# A nanobody against a Bacteroidota DUF1987 protein

The starting design was a nanobody (VHH) that sat against a helical face of a DUF1987 domain-containing protein from Bacteroidota, mainly through CDR2.

Target sequence, possibly one domain of the protein: MDIIILKETYDTPKVVLDKDKGIFEISGRSYPEDTAEFYIPILGWITEYVENANENTKFVFKMDYFNSSSYKPFLDILLKLSKLSAAGGNVQVEWYYKEGDWNVKEAGEEFAEIVDLSFTYKTFE

Starting nanobody: QVQLVESGGGLVQAGGSLRLSCAASGSVSISYYMGWYRQAPGKQRELVAAIFSSGFIYYADSVKGRFTLSRDNAKNTVYLQMNSLKPEDTAVYYCNVGRKGGYWGQGTQVTVSS

Folding the sequences together gives this model.
Amino acid sequence: MDIIILKETYDTPKVVLDKDKGIFEISGRSYPEDTAEFYIPILGWITEYVENANENTKFVFKMDYFNSSSYKPFLDILLKLSKLSAAGGNVQVEWYYKEGDWNVKEAGEEFAEIVDLSFTYKTFE
Amino acid sequence: QVQLVESGGGLVQAGGSLRLSCAASGSVSISYYMGWYRQAPGKQRELVAAIFSSGFIYYADSVKGRFTLSRDNAKNTVYLQMNSLKPEDTAVYYCNVGRKGGYWGQGTQVTVSS
Repeated sequence: MDIIILKETYDTPKVVLDKDKGIFEISGRSYPEDTAEFYIPILGWITEYVENANENTKFVFKMDYFNSSSYKPFLDILLKLSKLSAAGGNVQVEWYYKEGDWNVKEAGEEFAEIVDLSFTYKTFE
Repeated sequence: QVQLVESGGGLVQAGGSLRLSCAASGSVSISYYMGWYRQAPGKQRELVAAIFSSGFIYYADSVKGRFTLSRDNAKNTVYLQMNSLKPEDTAVYYCNVGRKGGYWGQGTQVTVSS
């Protein structure tokens, strides 16, 4: 399946979705002008991926910042991964937050309350 | 001590509406995560709607478009407006603060008759 590689911009995150290399990452800053339009191809890729996923999936969120409108697409990604996990796939979420950014850490914990996935919380500088 | 008091349950005909309230007291702030859960007889407790500390609101698919969650920080109270009620919505409704390991109310019964 095709690879998604999007470079980080001032208001959109870096995105790397590569099934063959096993790289699944969203990082940087997320406050796109049209949030739904930005995330549609990403959600579409994940929808296709979960139909024929790798044995192991480690999905990385490494956010400096994300606005309120980014919560819905993040939840939609996590819900699709949760379906993969429920079907017997091995899925882990790595949730990074900057040292001392308790708001980002708390958001990860709140997402984890809704989805049935294993979260690992890690700091970065 | 933290106390969560649910109210507003009752008996209503299908298609009707109810508004549930969850009033928090003590040292607990409703500005943290709050969730509404429900449990029908013989079924597991399920998440219905939740509000994140950021203000983001999640709705389960079974209630999306029919239920509305809101928060009144001045009253330390969360509301669940339930419209277009169906018999399948019959359950005891619980509010929760601080996620699954936090505090739970006693529950309020909602019964929807045809």

Residues are numbered sequentially along each chain, not by an antibody scheme. All structures and effects on binding here were predicted by a model, not measured at the bench.

The binder's Phe52, Phe56 and Tyr58 covered a largely hydrophobic patch around target Tyr71, Leu75, Phe111 and Ile114. Beside it, binder Tyr33, Ser53, Arg99 and Lys100 met an acidic stretch formed by target Glu109, Glu110 and Glu113. Each trial mutated the best design so far, called the template.

## The CDR2 aromatics and the CDR3 charges

Trial 1 combined F56M and Y58W. Binder Phe56 had rested on target Tyr71, Lys72 and Leu75, and binder Tyr58 on Leu75 and Ile114. The calculation strongly disfavored the pair. Methionine kept only Tyr71, while tryptophan left Ile114 to lie against target Lys72, Leu75 and Leu79 and hydrogen-bond to Asp76. Binder Asp61 gained a salt bridge to Lys72, but the lost packing may have mattered more.

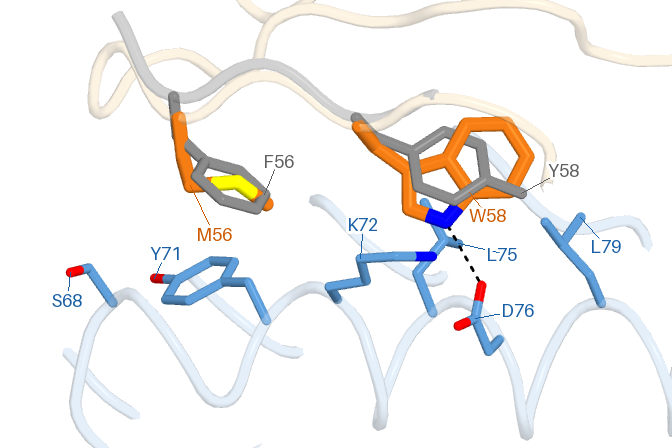
Y58W and F56M near target Tyr71, Lys72 and Leu75, with the old binder overlaid on the new pose, old side chains gray, new ones orange and target residues blue. Only one of the repeated predictions is pictured each time, with dashes for its possible hydrogen bonds; the description keeps to bonds found in a majority of the models.

Trial 2 made R99N and K100N in CDR3. The arginine had formed a salt bridge with target Glu109, both residues had lain against Glu113, and the lysine's backbone had hydrogen-bonded to it. The change was expected to hurt. Both asparagines only grazed Glu113, and gains elsewhere, including a bond from binder Tyr37 to the target's Ile114 backbone, apparently did not compensate.

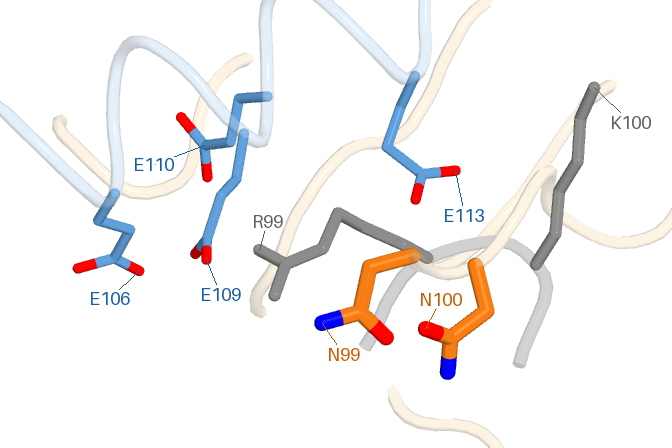
R99N and K100N beside target Glu109 and Glu113.

Trial 3 paired F52E with Y58F. Binder Phe52 had nestled among target Tyr71, Glu110, Phe111 and Ile114, with binder Tyr58 on Leu75 and Ile114. This variant was heavily disfavored, and the model could not place it reliably. Burying a carboxylate among hydrophobic groups next to Glu110 was a plausible cause, although the mutations were not separated.

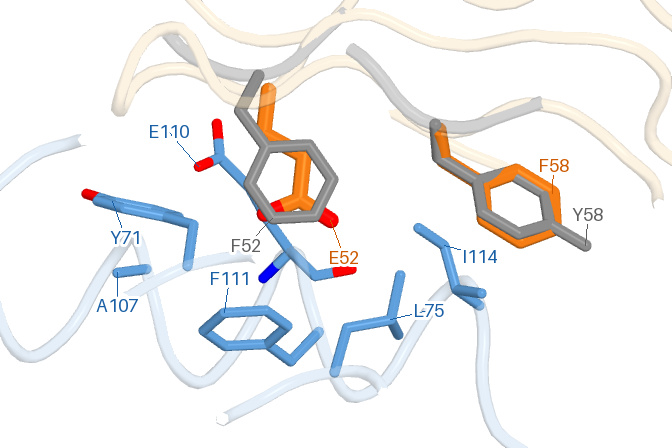
F52E and Y58F overlaid on the earlier pose, near target Tyr71, Leu75, Phe111 and Ile114.

Trial 4 tested S54T with Y58W. Binder Ser54 had hydrogen-bonded to target Tyr71, while binder Tyr58 covered Leu75 and Ile114. The calculation disfavored the result. Threonine scarcely reached Tyr71, tryptophan repeated its contacts from trial 1, and binder Arg99 lost its salt bridge. Both tryptophan variants had now fallen short, suggesting a poor fit for the larger ring, though each carried another mutation.

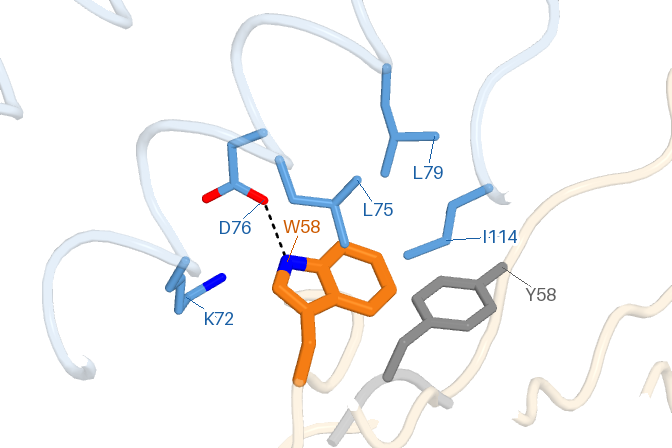
Y58W among target Lys72, Leu75, Asp76 and Leu79.

## CDR1 and the acidic stretch

Trial 5 introduced Y32F and S53Y. Binder Tyr32 had only brushed target Glu106, whereas binder Ser53 had hydrogen-bonded to Glu110 through both backbone and side chain. The pair was expected to hurt badly. No dependable pose emerged, so it remained a guess that a bulky ring disrupted the serine's snug site.

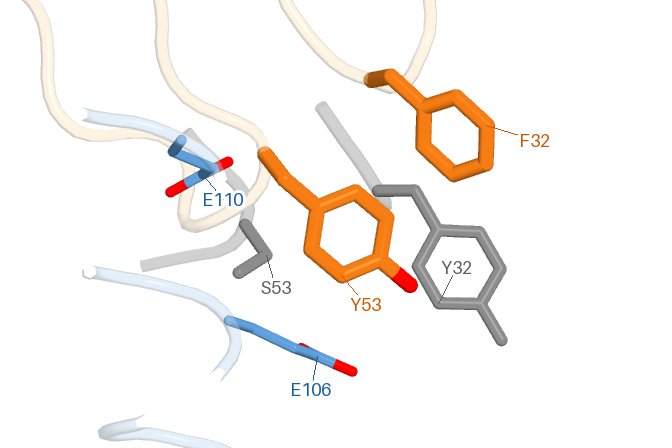
S53Y and Y32F with target Glu106 and Glu110.

Trial 6 made Y32H alone, at the same marginal contact with target Glu106. It was disfavored by the calculation. The histidine gained a hydrogen bond to Glu106, so the contacts did not explain the decline.

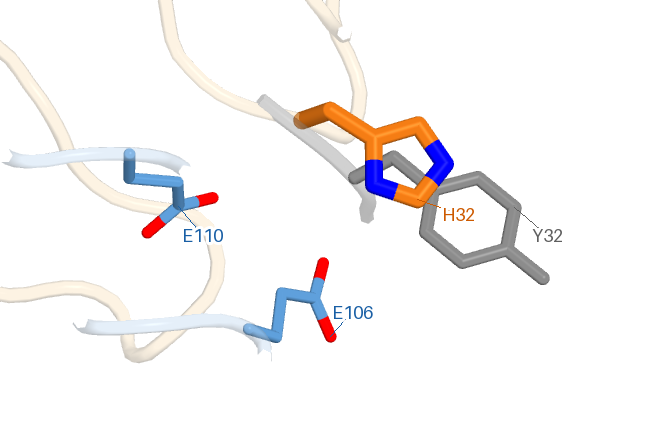
Y32H near target Glu106 and Glu110.

Trial 7 combined Y33N and F56H. Binder Tyr33 had lain over target Glu110 and Glu113, and binder Phe56 over Tyr71, Lys72 and Leu75. These mutations were expected to hurt. In a shifted pose, asparagine bonded to target Glu113 and histidine to Ser68, but the binder lost the Arg99 salt bridge and the Lys100 backbone bond. The new polar contacts seemed a poor exchange for these and for the larger rings.

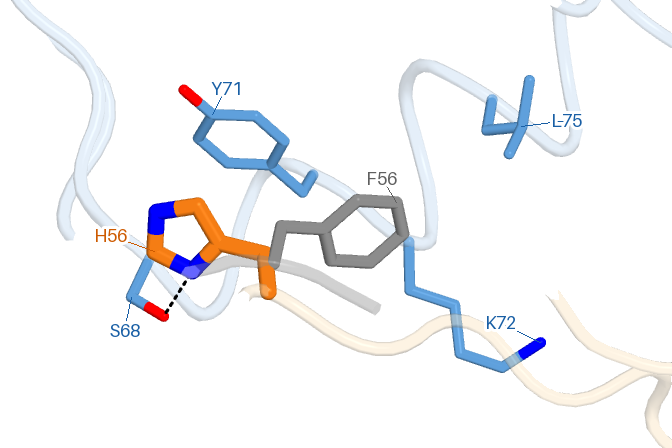
F56H beside target Ser68, Tyr71, Lys72 and Leu75.

Trial 8 isolated R99N, replacing the arginine that paired with target Glu109 and leaned on Glu113. The calculation strongly disfavored it. Asparagine hardly reached Glu113, and the likely cost was losing those contacts with nothing in return. Trial 2 may have suffered less because it gained contacts elsewhere.

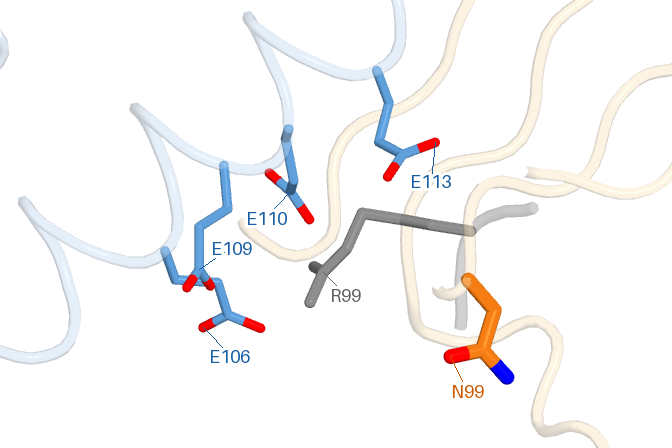
R99N facing target Glu109, Glu110 and Glu113.

## The hydrophobic patch and the end of the helix

Trial 9 made F52L, where the binder's ring had sat among target Tyr71, Glu110, Phe111 and Ile114. The mutation was expected to help, and this design became the template. Leucine kept the same partners while the pose shifted. Binder Tyr37 bonded to the target's Ile114 backbone, binder Leu47 reached Leu79, and binder Tyr58 reached Lys72. A smaller hydrophobic side chain probably let the nanobody settle differently, offsetting the loss of its Arg99 salt bridge.

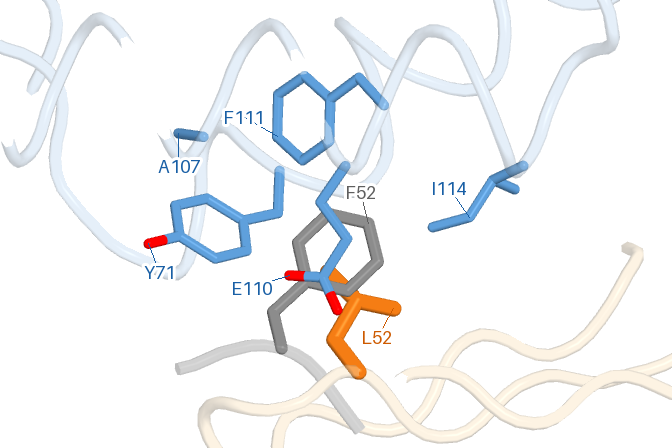
F52L among target Tyr71, Glu110, Phe111 and Ile114.

Trial 10 added R99G and K100N. In the new template, binder Arg99 held target Glu113 only by a backbone hydrogen bond, and binder Lys100 had no consistent partner. The calculation favored the pair, and both were carried forward. Binder Asn100 hydrogen-bonded to the target backbone at Glu113 and Ile114 and rested on Asp116, while binder Gly101 also bonded to Glu113. An amide suits the exposed carbonyls at a helix end, and glycine may have helped the loop reach them, but neither mutation was tested alone.

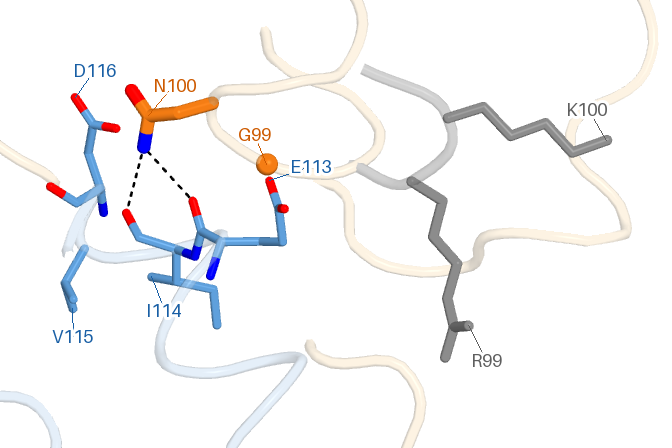
K100N and R99G near target Glu113, Ile114 and Asp116, with the old binder overlaid on the new pose.

Trial 11 tried Y58H and G99N. Binder Tyr58 now lay along target Lys72, Leu75 and Leu79 and bonded to Asp76, while binder Gly99 skimmed Glu113. The variant was expected to hurt greatly. Histidine touched only target Leu75 and Ile114, asparagine added no contact, and the pose moved, breaking binder Tyr37's bond. The shorter ring may have failed to span the site, or the loop may have needed glycine's flexibility.

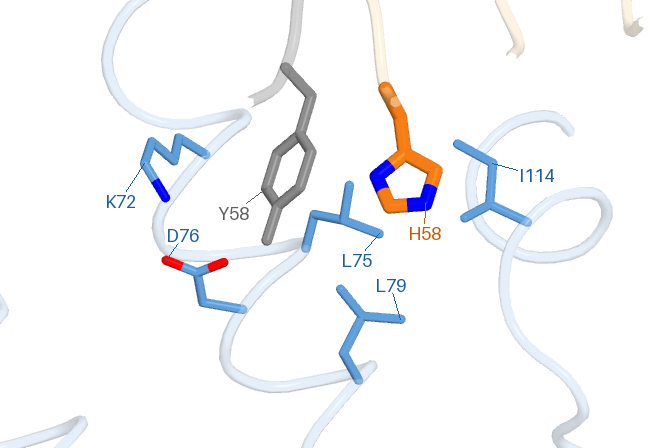
Y58H with target Lys72, Leu75, Asp76, Leu79 and Ile114.

Trial 12 made Y33K and L52V. Binder Tyr33 had rested on target Ile114, which binder Leu52 also touched along with Tyr71, Glu110 and Phe111. The calculation sharply disfavored this design and found no trustworthy placement. Valine may have been too short, or lysine too polar beside Ile114.

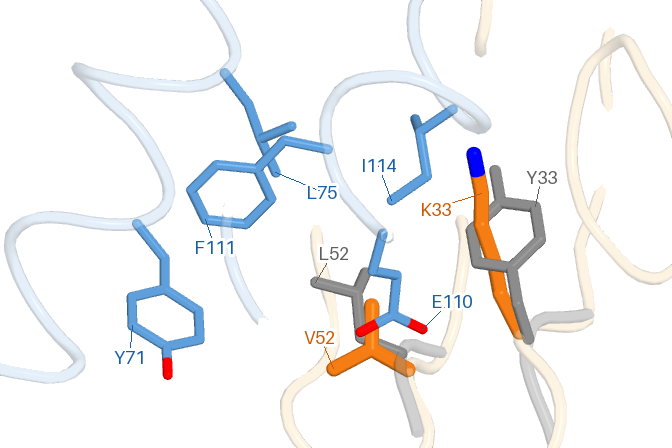
L52V and Y33K overlaid on the earlier pose, near target Tyr71, Phe111 and Ile114.

## The polar contacts of CDR2 and CDR3

Trial 13 combined S53D and F56M. Binder Ser53 had bonded to target Glu110, and binder Phe56 had covered Ser68, Tyr71 and Lys72. The pair was expected to hurt substantially. Aspartate kept the backbone bond but put negative charge near target Glu110 and Glu113, and methionine lost Lys72. Charge repulsion and reduced packing could both have contributed.

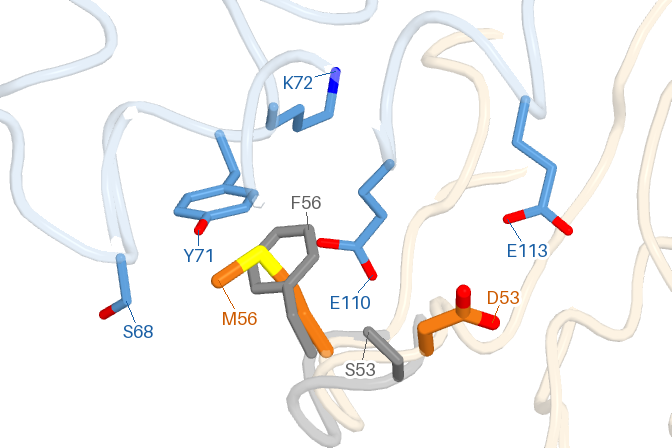
F56M and S53D near target Tyr71, Lys72, Glu110 and Glu113.

Trial 14 introduced S54N and G101S. Binder Ser54 by now made little contact with target Tyr71, and binder Gly101 held Glu113 through its backbone. The calculation favored the change, which became the template. Asparagine hydrogen-bonded to Tyr71, and serine added a side-chain bond to Glu113 while keeping the backbone one. Binder Asn100 also gained a backbone bond to Glu113. Either mutation, or both, may have helped by reaching a nearby partner with little added bulk.

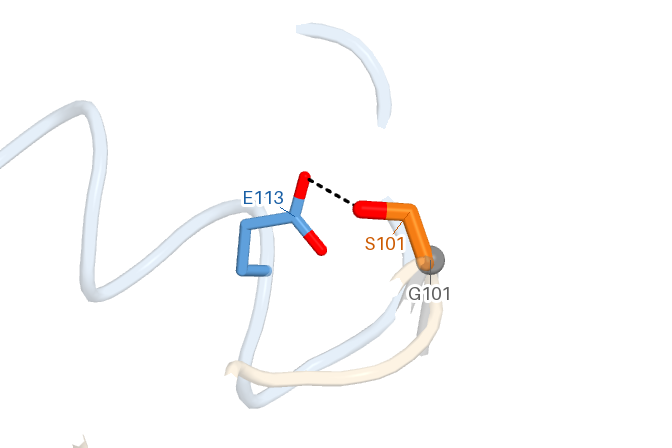
G101S beside target Glu113.

Trial 15 tested S53Y alone, replacing the serine that held target Glu110 by backbone and hydroxyl. It was expected to hurt. Tyrosine retained only the backbone bond, and the side chain of binder Asn100 traded its bonds to the target backbone for one to Asp116. The long phenol probably could not put its hydroxyl where serine's had been.

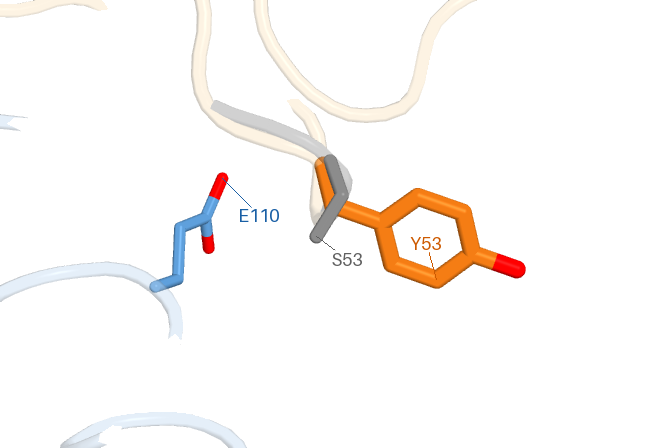
S53Y beside target Glu110.

Trial 16 made S53G at that same contact with target Glu110. The calculation disfavored it. The backbone bond again survived without the side-chain bond. Since both larger and smaller replacements fell short, the serine hydroxyl itself appeared to matter.

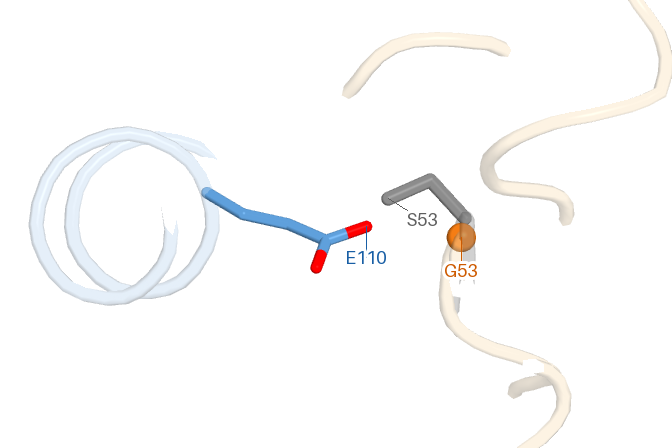
S53G beside target Glu110.

## The whole interface

The best design came from trial 14 and carried F52L, S54N, R99G, K100N and G101S. The calculation strongly favored it over the start, and its interface was predicted with confidence.

Final nanobody: QVQLVESGGGLVQAGGSLRLSCAASGSVSISYYMGWYRQAPGKQRELVAAILSNGFIYYADSVKGRFTLSRDNAKNTVYLQMNSLKPEDTAVYYCNVGGNSGYWGQGTQVTVSS

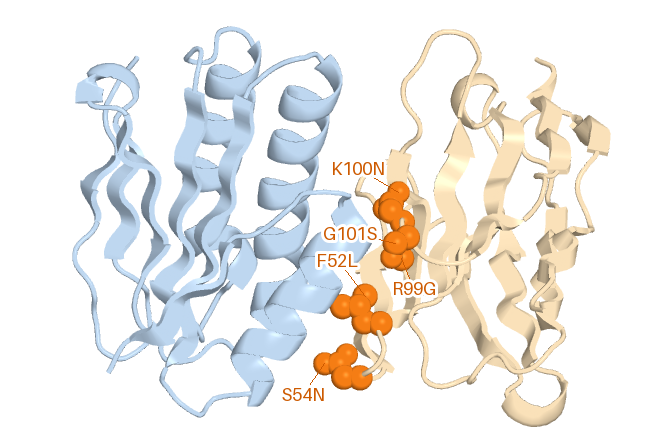
The final complex, with the target pale blue, the binder pale orange and side chains that differ from the start as orange spheres.

On this target, the predictions favored a hydrophobic center surrounded by neutral hydrogen-bonding groups. At binder position 52 they preferred leucine to phenylalanine against target Tyr71, Leu75, Phe111 and Ile114. Binder Phe56 and Tyr58 covered the target helix from Ser68 to Leu79, and binder Tyr33 covered Ile114. Every variant replacing one of these rings fared worse, though always with a second mutation present. The binder's framework added support through Tyr37, Leu47 and Asp61.

Around that center, the predictions favored binder Ser53 for target Glu110. They also favored, as pairs, binder Gly99 with Asn100 at the helix end, and binder Asn54 with Ser101 for target Tyr71 and Glu113. They argued against designs that put charge on the hydrophobic patch, set an acid beside the target's glutamates, or resized the ring at position 58. The value of a contact seemed to depend on the pose: replacing binder Arg99 was costly while it held a salt bridge, but was part of a favored change once that bridge had gone.